A surface that mixes acidic side chains with aromatic rings poses a double problem, since a binder must cover the nonpolar patches while accommodating carboxylates that are costly to remove from water. The site considered here, on a DUF2691 family protein from Bacillaceae, was such a surface, built from strands and loops.

Target sequence: MIRGITFEVPNKSGYILRDILAPIDVSAFNWLVKNEEAYYVVGGELGEPLFNHKILHLGGQLLQKKIEEQMSYVIFAALKAYPKGSVPKELETYNDFKESDCELVLLIADGTFVTVYCKDNVLSETFFNHAKRKGYMDVAYTTDENEERTGFSVW

Starting minibinder, with 65 residues and two helices: MSELDEMIFQTVNARSDFFRLKKRVKKTFKRKGLDPEIEDYLVSQIDDIINELRSILKGLLEANR

A model of the two together, with the target as the first chain:
């Protein structure tokens, strides 16, 4: 069973969240954002945090604006996409994700290691093809058989 | 980029390199059928380094506030 994909991105400032999430309409979801280290880049220097709370429930339109409007540097990120109208709850494991209304989990560690879990296998294939087109490194599917994560911690 | 920003960037890169080394150790030991007790020791040592680099990164981020 396909769970999602993994790949590596260059560890640098840019529009990495916008670029990774391009296959979906970010504004169509409500998002849960937790334990991030991500900063706006202003004048070539790290500026204010991209996310200003330890746990942040964020409407998709606001998230879309944040990731599109200004350059950022993302070290750690854990973003969870919920359909509008569902009640977000904390997810710690893939099994929690499977049993929830959450449609997508994006995990970034050390500005480089990216995992995307998708409820929809067609969406996983879309992200895979997108990652290949962007030239991201080591693009691979994550399956029930090859999964190495025990949880969603990014630190 | 400020000097603190550069040190943050450098520390993040170092941490990711040790994650890659850990993956390489696991893959190579499995592929070659090498001693699993040695593999466990090396992975434990690499994890300790990754955790210390997390502490350094936290210190640099605190200094950069």
């Amino acid at each position: 069973m396909i769970r999602g994909i993994t790949f590596e991105v260059p560890n640098k400032s840019g529009y990495i969240l916008r670029d990774i999430l391009a296959p979906i309409d970010v504004s169509a979801f409500n998002w849960l954002v937790k334990n991030e280290e991500a900063y706006y880049v202003v004048g070539g220097e790290l500026g204010e945090p991209l996310f200003n709370h330890k746990i942040l429930h964020l409407g998709g339109q606001l998230l879309q604006k944040k990731i599109e409007e200004q350059m950022s540097y993302v070290i750690f990120a854990a973003l969870k996409a919920y359909p509008k109208g569902s009640v977000p709850k904390e997810l710690e494991t893939y099994n929690d994700f499977k049993e929830s209304d959450c449609e997508l989990v994006l995990l970034i560690a050390d500005g480089t290691f990216v995992t995307v879990y998708c409820k929809d296998n067609v969406l996983s294939e879309t992200f895979f093809n997108h990652a290949k087109r962007k030239g991201y490194m080591d693009v691979a599917y994550t399956t029930d058989e090859n999964e190495e994560r025990t949880g969603f911690s990014v630190w | 980029m400020s000097e603190l920003d550069e040190m943050i960037f450098q520390t993040v890169n170092a941490r990711s390199d040790f994650f890659r080394l850990k993956k390489r150790v696991k893959k190579t030991f499995k592929r070659k059928g090498l001693d699993p007790e040695i593999e466990d020791y090396l992975v434990s040592q690499i994890d300790d380094i990754i955790n210390e680099l997390r502490s350094i990164l936290k210190g640099l981020l605190e200094a950069n506030r």

All structures and binding effects described here were predicted, not measured. Each variant was made from, and compared with, the best design up to that point, called the reference.

Leu57→Arg, in the binder's second helix, made binding far less likely by the model. The leucine had rested against target Phe76. Arginine kept that contact, reached Ile75 and formed a salt bridge with Glu37, but binder Lys58 lost contact with target Trp155, and binder Leu61 with Glu37. The ion pair probably could not repay the cost of placing a charge against nonpolar residues.

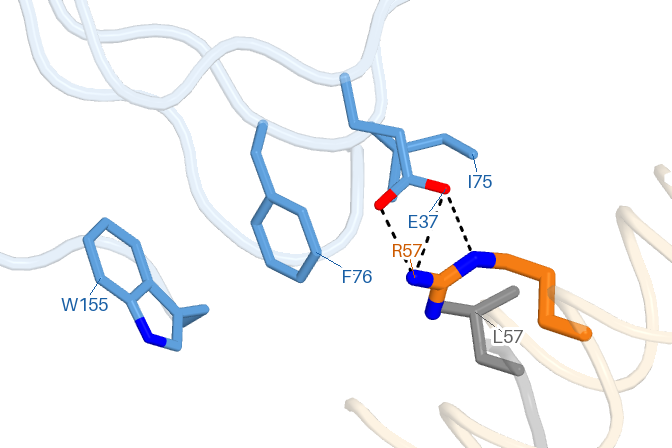
Leu57→Arg, with the old side chain in gray, the new one in orange, and target Glu37, Ile75, Phe76 and Trp155 in blue. In every panel, a dashed line is a polar contact in that particular model; the text follows the consensus of the predictions, so the two can differ.

Arg20→Lys, in the first helix, left the predicted likelihood of binding about the same. Either residue paired with target Glu8 and lay against Phe113, suggesting that a long, positive side chain sufficed. A salt bridge also appeared between binder Arg65 and target Glu37, without evident benefit, and Arg20 was retained.

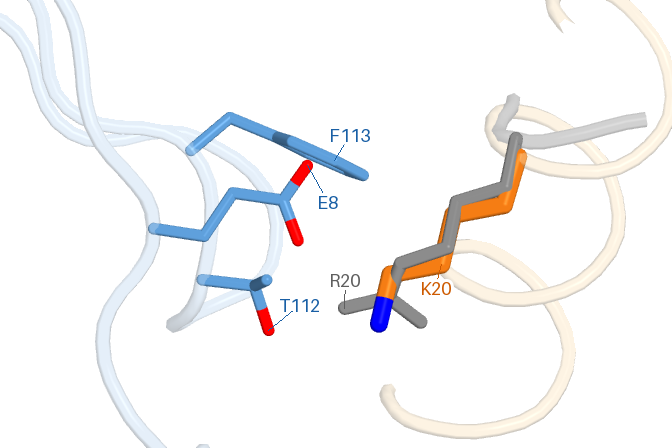
Arg20→Lys beside target Glu8, Thr112 and Phe113.

The Val12→Met variant, also in the first helix, was far less likely to bind according to the model. Valine had fitted against target Ile75 and Asp110. The variant could not be placed reliably on the target, so crowding by the longer side chain was a plausible cause but could not be checked against contacts.

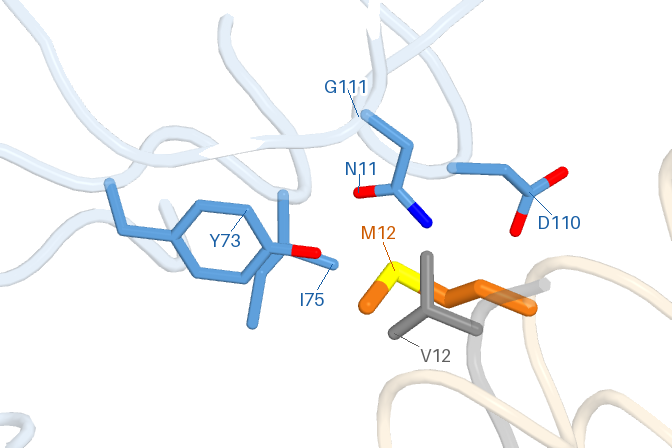
Val12→Met with target Asn11, Tyr73, Ile75, Asp110 and Gly111.

With Leu57→Asn, the model judged binding less likely. The small amide gave up target Phe76 and found no lasting partner, while binder Phe19, Lys58 and Leu61 also lost contacts. Gains elsewhere, including a salt bridge from binder Arg15 to target Glu37, did not compensate. Together with the arginine variant, this implied that position 57 needed a nonpolar side chain.

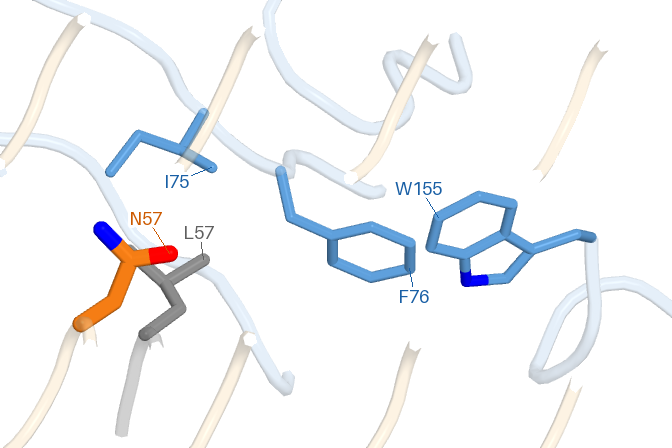
Leu57→Asn near target Ile75, Phe76 and Trp155.

Asn13→Tyr lowered the modelled likelihood of binding. This first-helix asparagine had hydrogen-bonded to target Asn11, which tyrosine only grazed. The long, rigid side chain presumably could not put its hydroxyl where the short amide had met its partner.

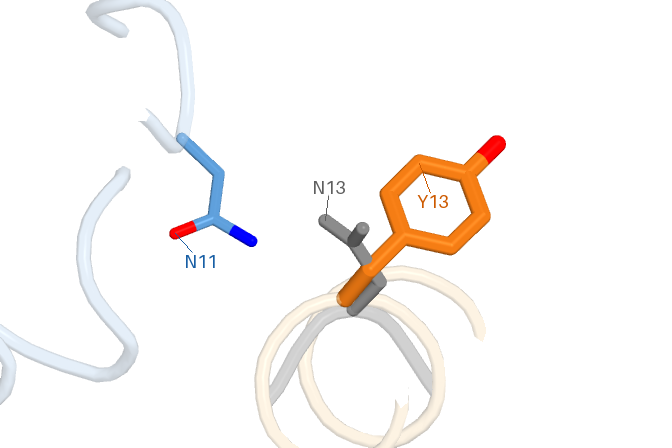
Asn13→Tyr and target Asn11.

Arg15→Phe, further along the same helix, gave a variant predicted to be much less likely to bind. Arginine had formed a salt bridge with target Asp110, whereas the ring merely lay against Asp110 and Phe113. Binder Phe19 lost its contact with Asp110, although binder Phe9 and Ser16 gained hydrogen bonds to target Asn11 and Thr112, respectively. Covering a carboxylate while removing its countercharge was the likely penalty.

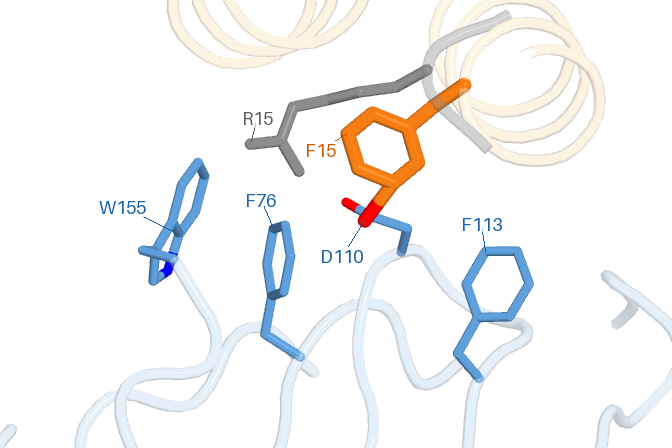
Arg15→Phe among target Phe76, Asp110, Phe113 and Trp155.

Asp5→Phe, near the start of the first helix, made the design more likely to bind, by the model. Aspartate had hydrogen-bonded to the backbone of target Leu46 but sat close to the negative charge of Glu45. Phenylalanine spread across target Gly44, Glu45, Leu46 and Tyr73, and binder Ser2 gained hydrogen bonds to Glu45. Relief of repulsion and broader packing probably both contributed. This variant became the reference.

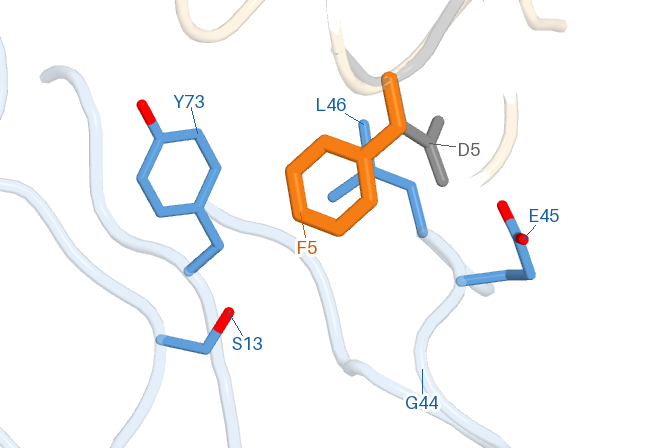
Asp5→Phe with target Gly44, Glu45, Leu46 and Tyr73.

After Phe19→Asn, in the first helix, the model found binding about as likely as before. The ring had touched target Asp110 and Phe113, and asparagine stayed against Phe113 while hydrogen-bonding to Asp110. The polar contact may have offset the loss of nonpolar surface. The mutation was not carried forward.

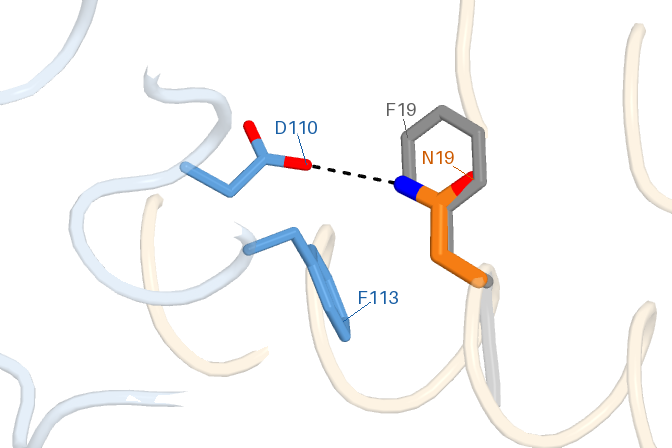
Phe19→Asn beside target Asp110 and Phe113.

Phe19→Thr raised the predicted likelihood of binding. Threonine kept the contact with target Phe113 and no longer touched Asp110. A compact residue that left this carboxylate to binder Arg15 may have been preferable, since both phenylalanine and asparagine had reached it, but the contacts alone did not explain the gain. Thr19 joined Phe5 in the reference.

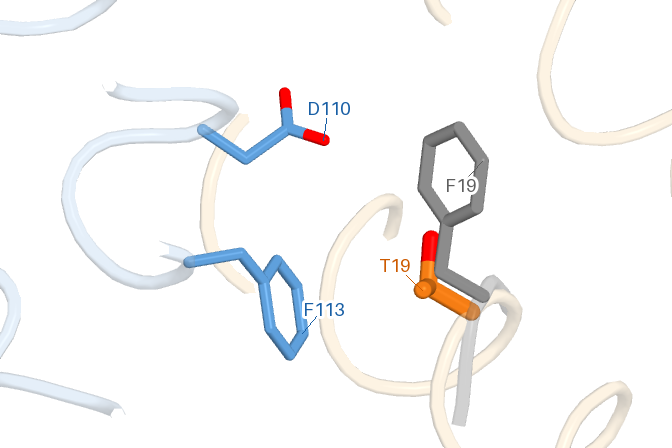
Phe19→Thr beside target Asp110 and Phe113.

Ser16→Ala, about one helical turn earlier, made no appreciable difference to the modelled chance of binding. In the reference, serine hydrogen-bonded to the backbone of target Asp110 and touched Phe113, and alanine preserved only the latter contact. The hydrogen bond was perhaps worth little, or was balanced by alanine's greater preference for helices. Serine stayed in place.

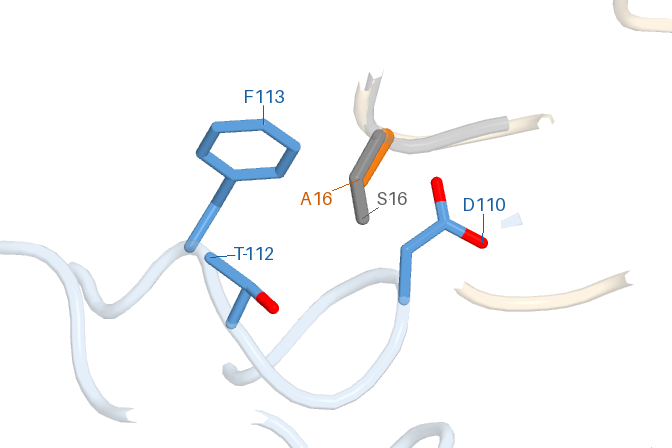
Ser16→Ala near target Asp110, Thr112 and Phe113.

The second-helix variant Lys58→Arg was, by the model, about as likely to bind as the reference. Lysine had lain along target Trp155, which arginine only brushed. This suggested that close packing from position 58 mattered little, and the reference was unchanged.

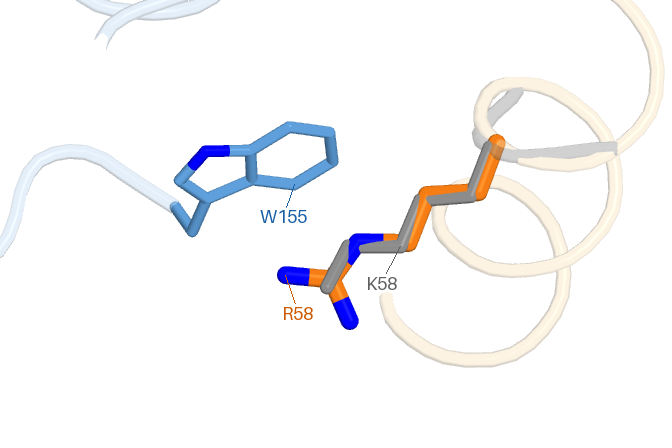
Lys58→Arg and target Trp155.

Phe5→Ile made predicted binding less likely. Isoleucine still met target Glu45 and Leu46 but fell short of Gly44 and Tyr73. Binder Ser2 lost its backbone hydrogen bond to Glu45, and packing against target Asn11 passed from binder Phe9 to Val12. Because both side chains were neutral, the comparison suggested that the reach and flat face of phenylalanine mattered beyond the removal of aspartate's charge.

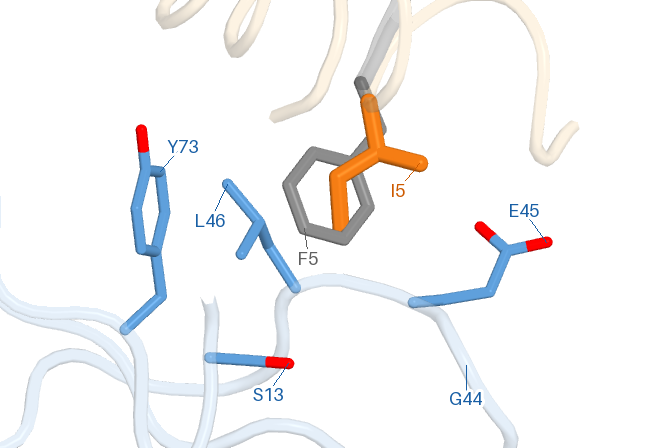
Phe5→Ile with target Gly44, Glu45, Leu46 and Tyr73.

With Leu61→Gly, near the end of the second helix, the computed likelihood of binding fell. Leucine had covered target Glu37 and Tyr39, which glycine scarcely reached, and the contact that binder Leu57 made with target Trp155 in the reference disappeared. Lost packing was the simplest explanation, although glycine may also have loosened the helix.

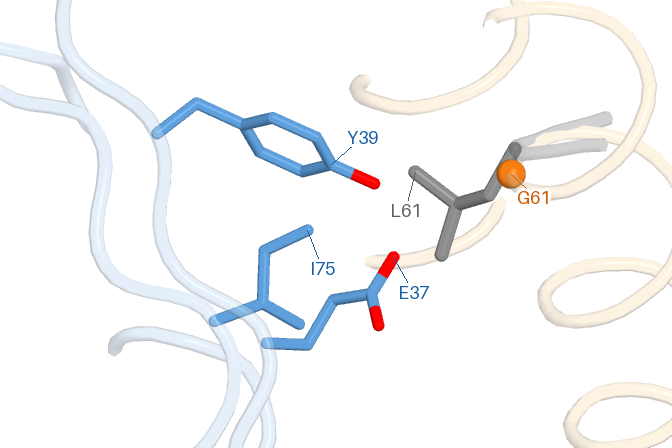
Leu61→Gly near target Glu37, Tyr39 and Ile75.

Val12→Arg left the design far less likely to bind in the model. Besides touching valine's partners, target Ile75 and Asp110, arginine hydrogen-bonded to Asn11, Tyr73 and the backbone of Asp110 and Gly111. Elsewhere, binder Ser16 gained a hydrogen bond to target Thr112, and binder Leu57 parted from target Trp155. Considered alongside methionine, this pointed to a space suited to a short side chain, where added contacts could not pay for crowding or for burying a charge.

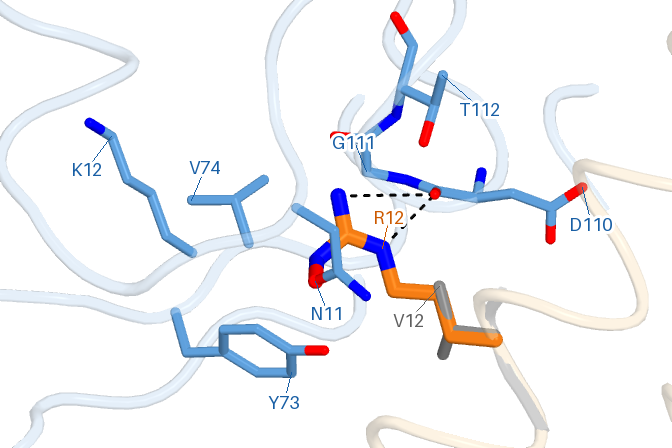
Val12→Arg among target Asn11, Tyr73, Ile75, Asp110 and Gly111.

For Ser16→Val, the model rated binding more likely. Valine gave up the hydrogen bond to the backbone of target Asp110 but rested against Thr112 as well as Phe113. Since alanine had removed the same bond without benefit, the gain probably came from the extra packing of the branched side chain. Val16 was taken into the reference.

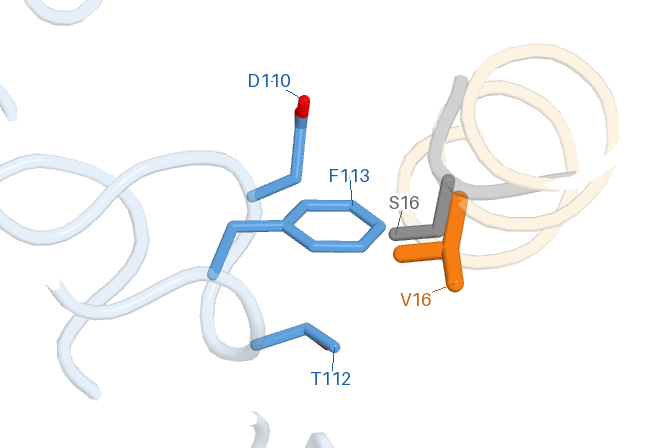
Ser16→Val near target Asp110, Thr112 and Phe113.

Phe9→Trp, in the first helix, left the predicted chance of binding essentially level. Phenylalanine had touched target Asn11 and Tyr73. Tryptophan stayed against Asn11 and hydrogen-bonded to its backbone but lost Tyr73, while binder Val12 also came to touch Asn11. The exchange appeared to be roughly even, and Phe9 was kept.

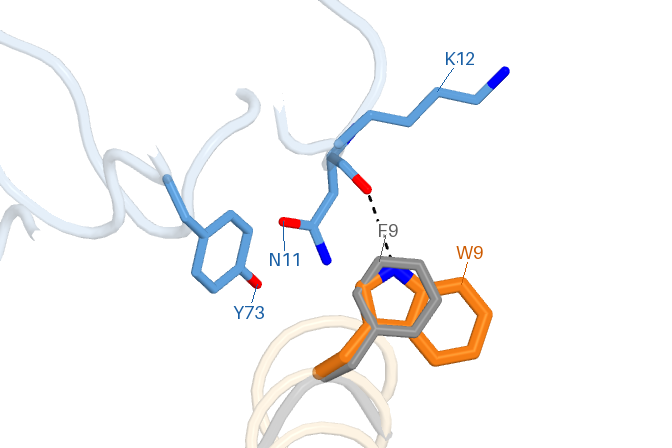
Phe9→Trp with target Asn11, Lys12 and Tyr73.

The best design overall combined Asp5→Phe, Ser16→Val and Phe19→Thr, and by the model it was far more likely to bind than the starting sequence. Its interface was predicted with confidence.

Final sequence: MSELFEMIFQTVNARVDFTRLKKRVKKTFKRKGLDPEIEDYLVSQIDDIINELRSILKGLLEANR

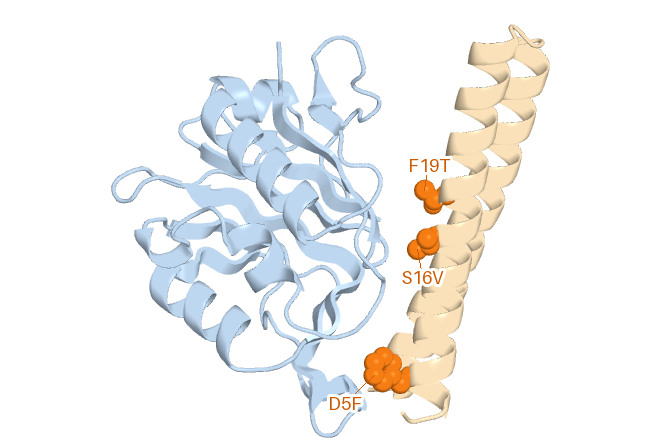
The final complex, with the target in pale blue, the binder in pale orange, and the side chains that differ from the start as orange spheres.

Taken together, the predictions favored a first helix whose nonpolar side chains matched the space available. Position 5 did best with an aromatic ring spanning target Gly44 to Leu46 and Tyr73, position 12 with a compact valine against Ile75 and Asp110, and positions 16 and 19 with the small, branched valine and threonine beside Phe113. Among these, the model favored specific polar pairings, binder Asn13 with target Asn11 and especially binder Arg15 with target Asp110. Position 20 accepted either arginine or lysine opposite target Glu8, and position 9 either phenylalanine or tryptophan.

On the second helix, the predictions favored leucine at position 57, against target Phe76 and Trp155, and at position 61, against Glu37 and Tyr39, while position 58 tolerated lysine or arginine. Binder Ser2, Lys23 and Arg65 added polar contacts to target glutamates, but their importance was not tested. The model disfavored an acid beside target Glu45, long side chains at position 12, aromatic replacements at 13 and 15, polar or charged residues at 57, and removal of the side chain at 61.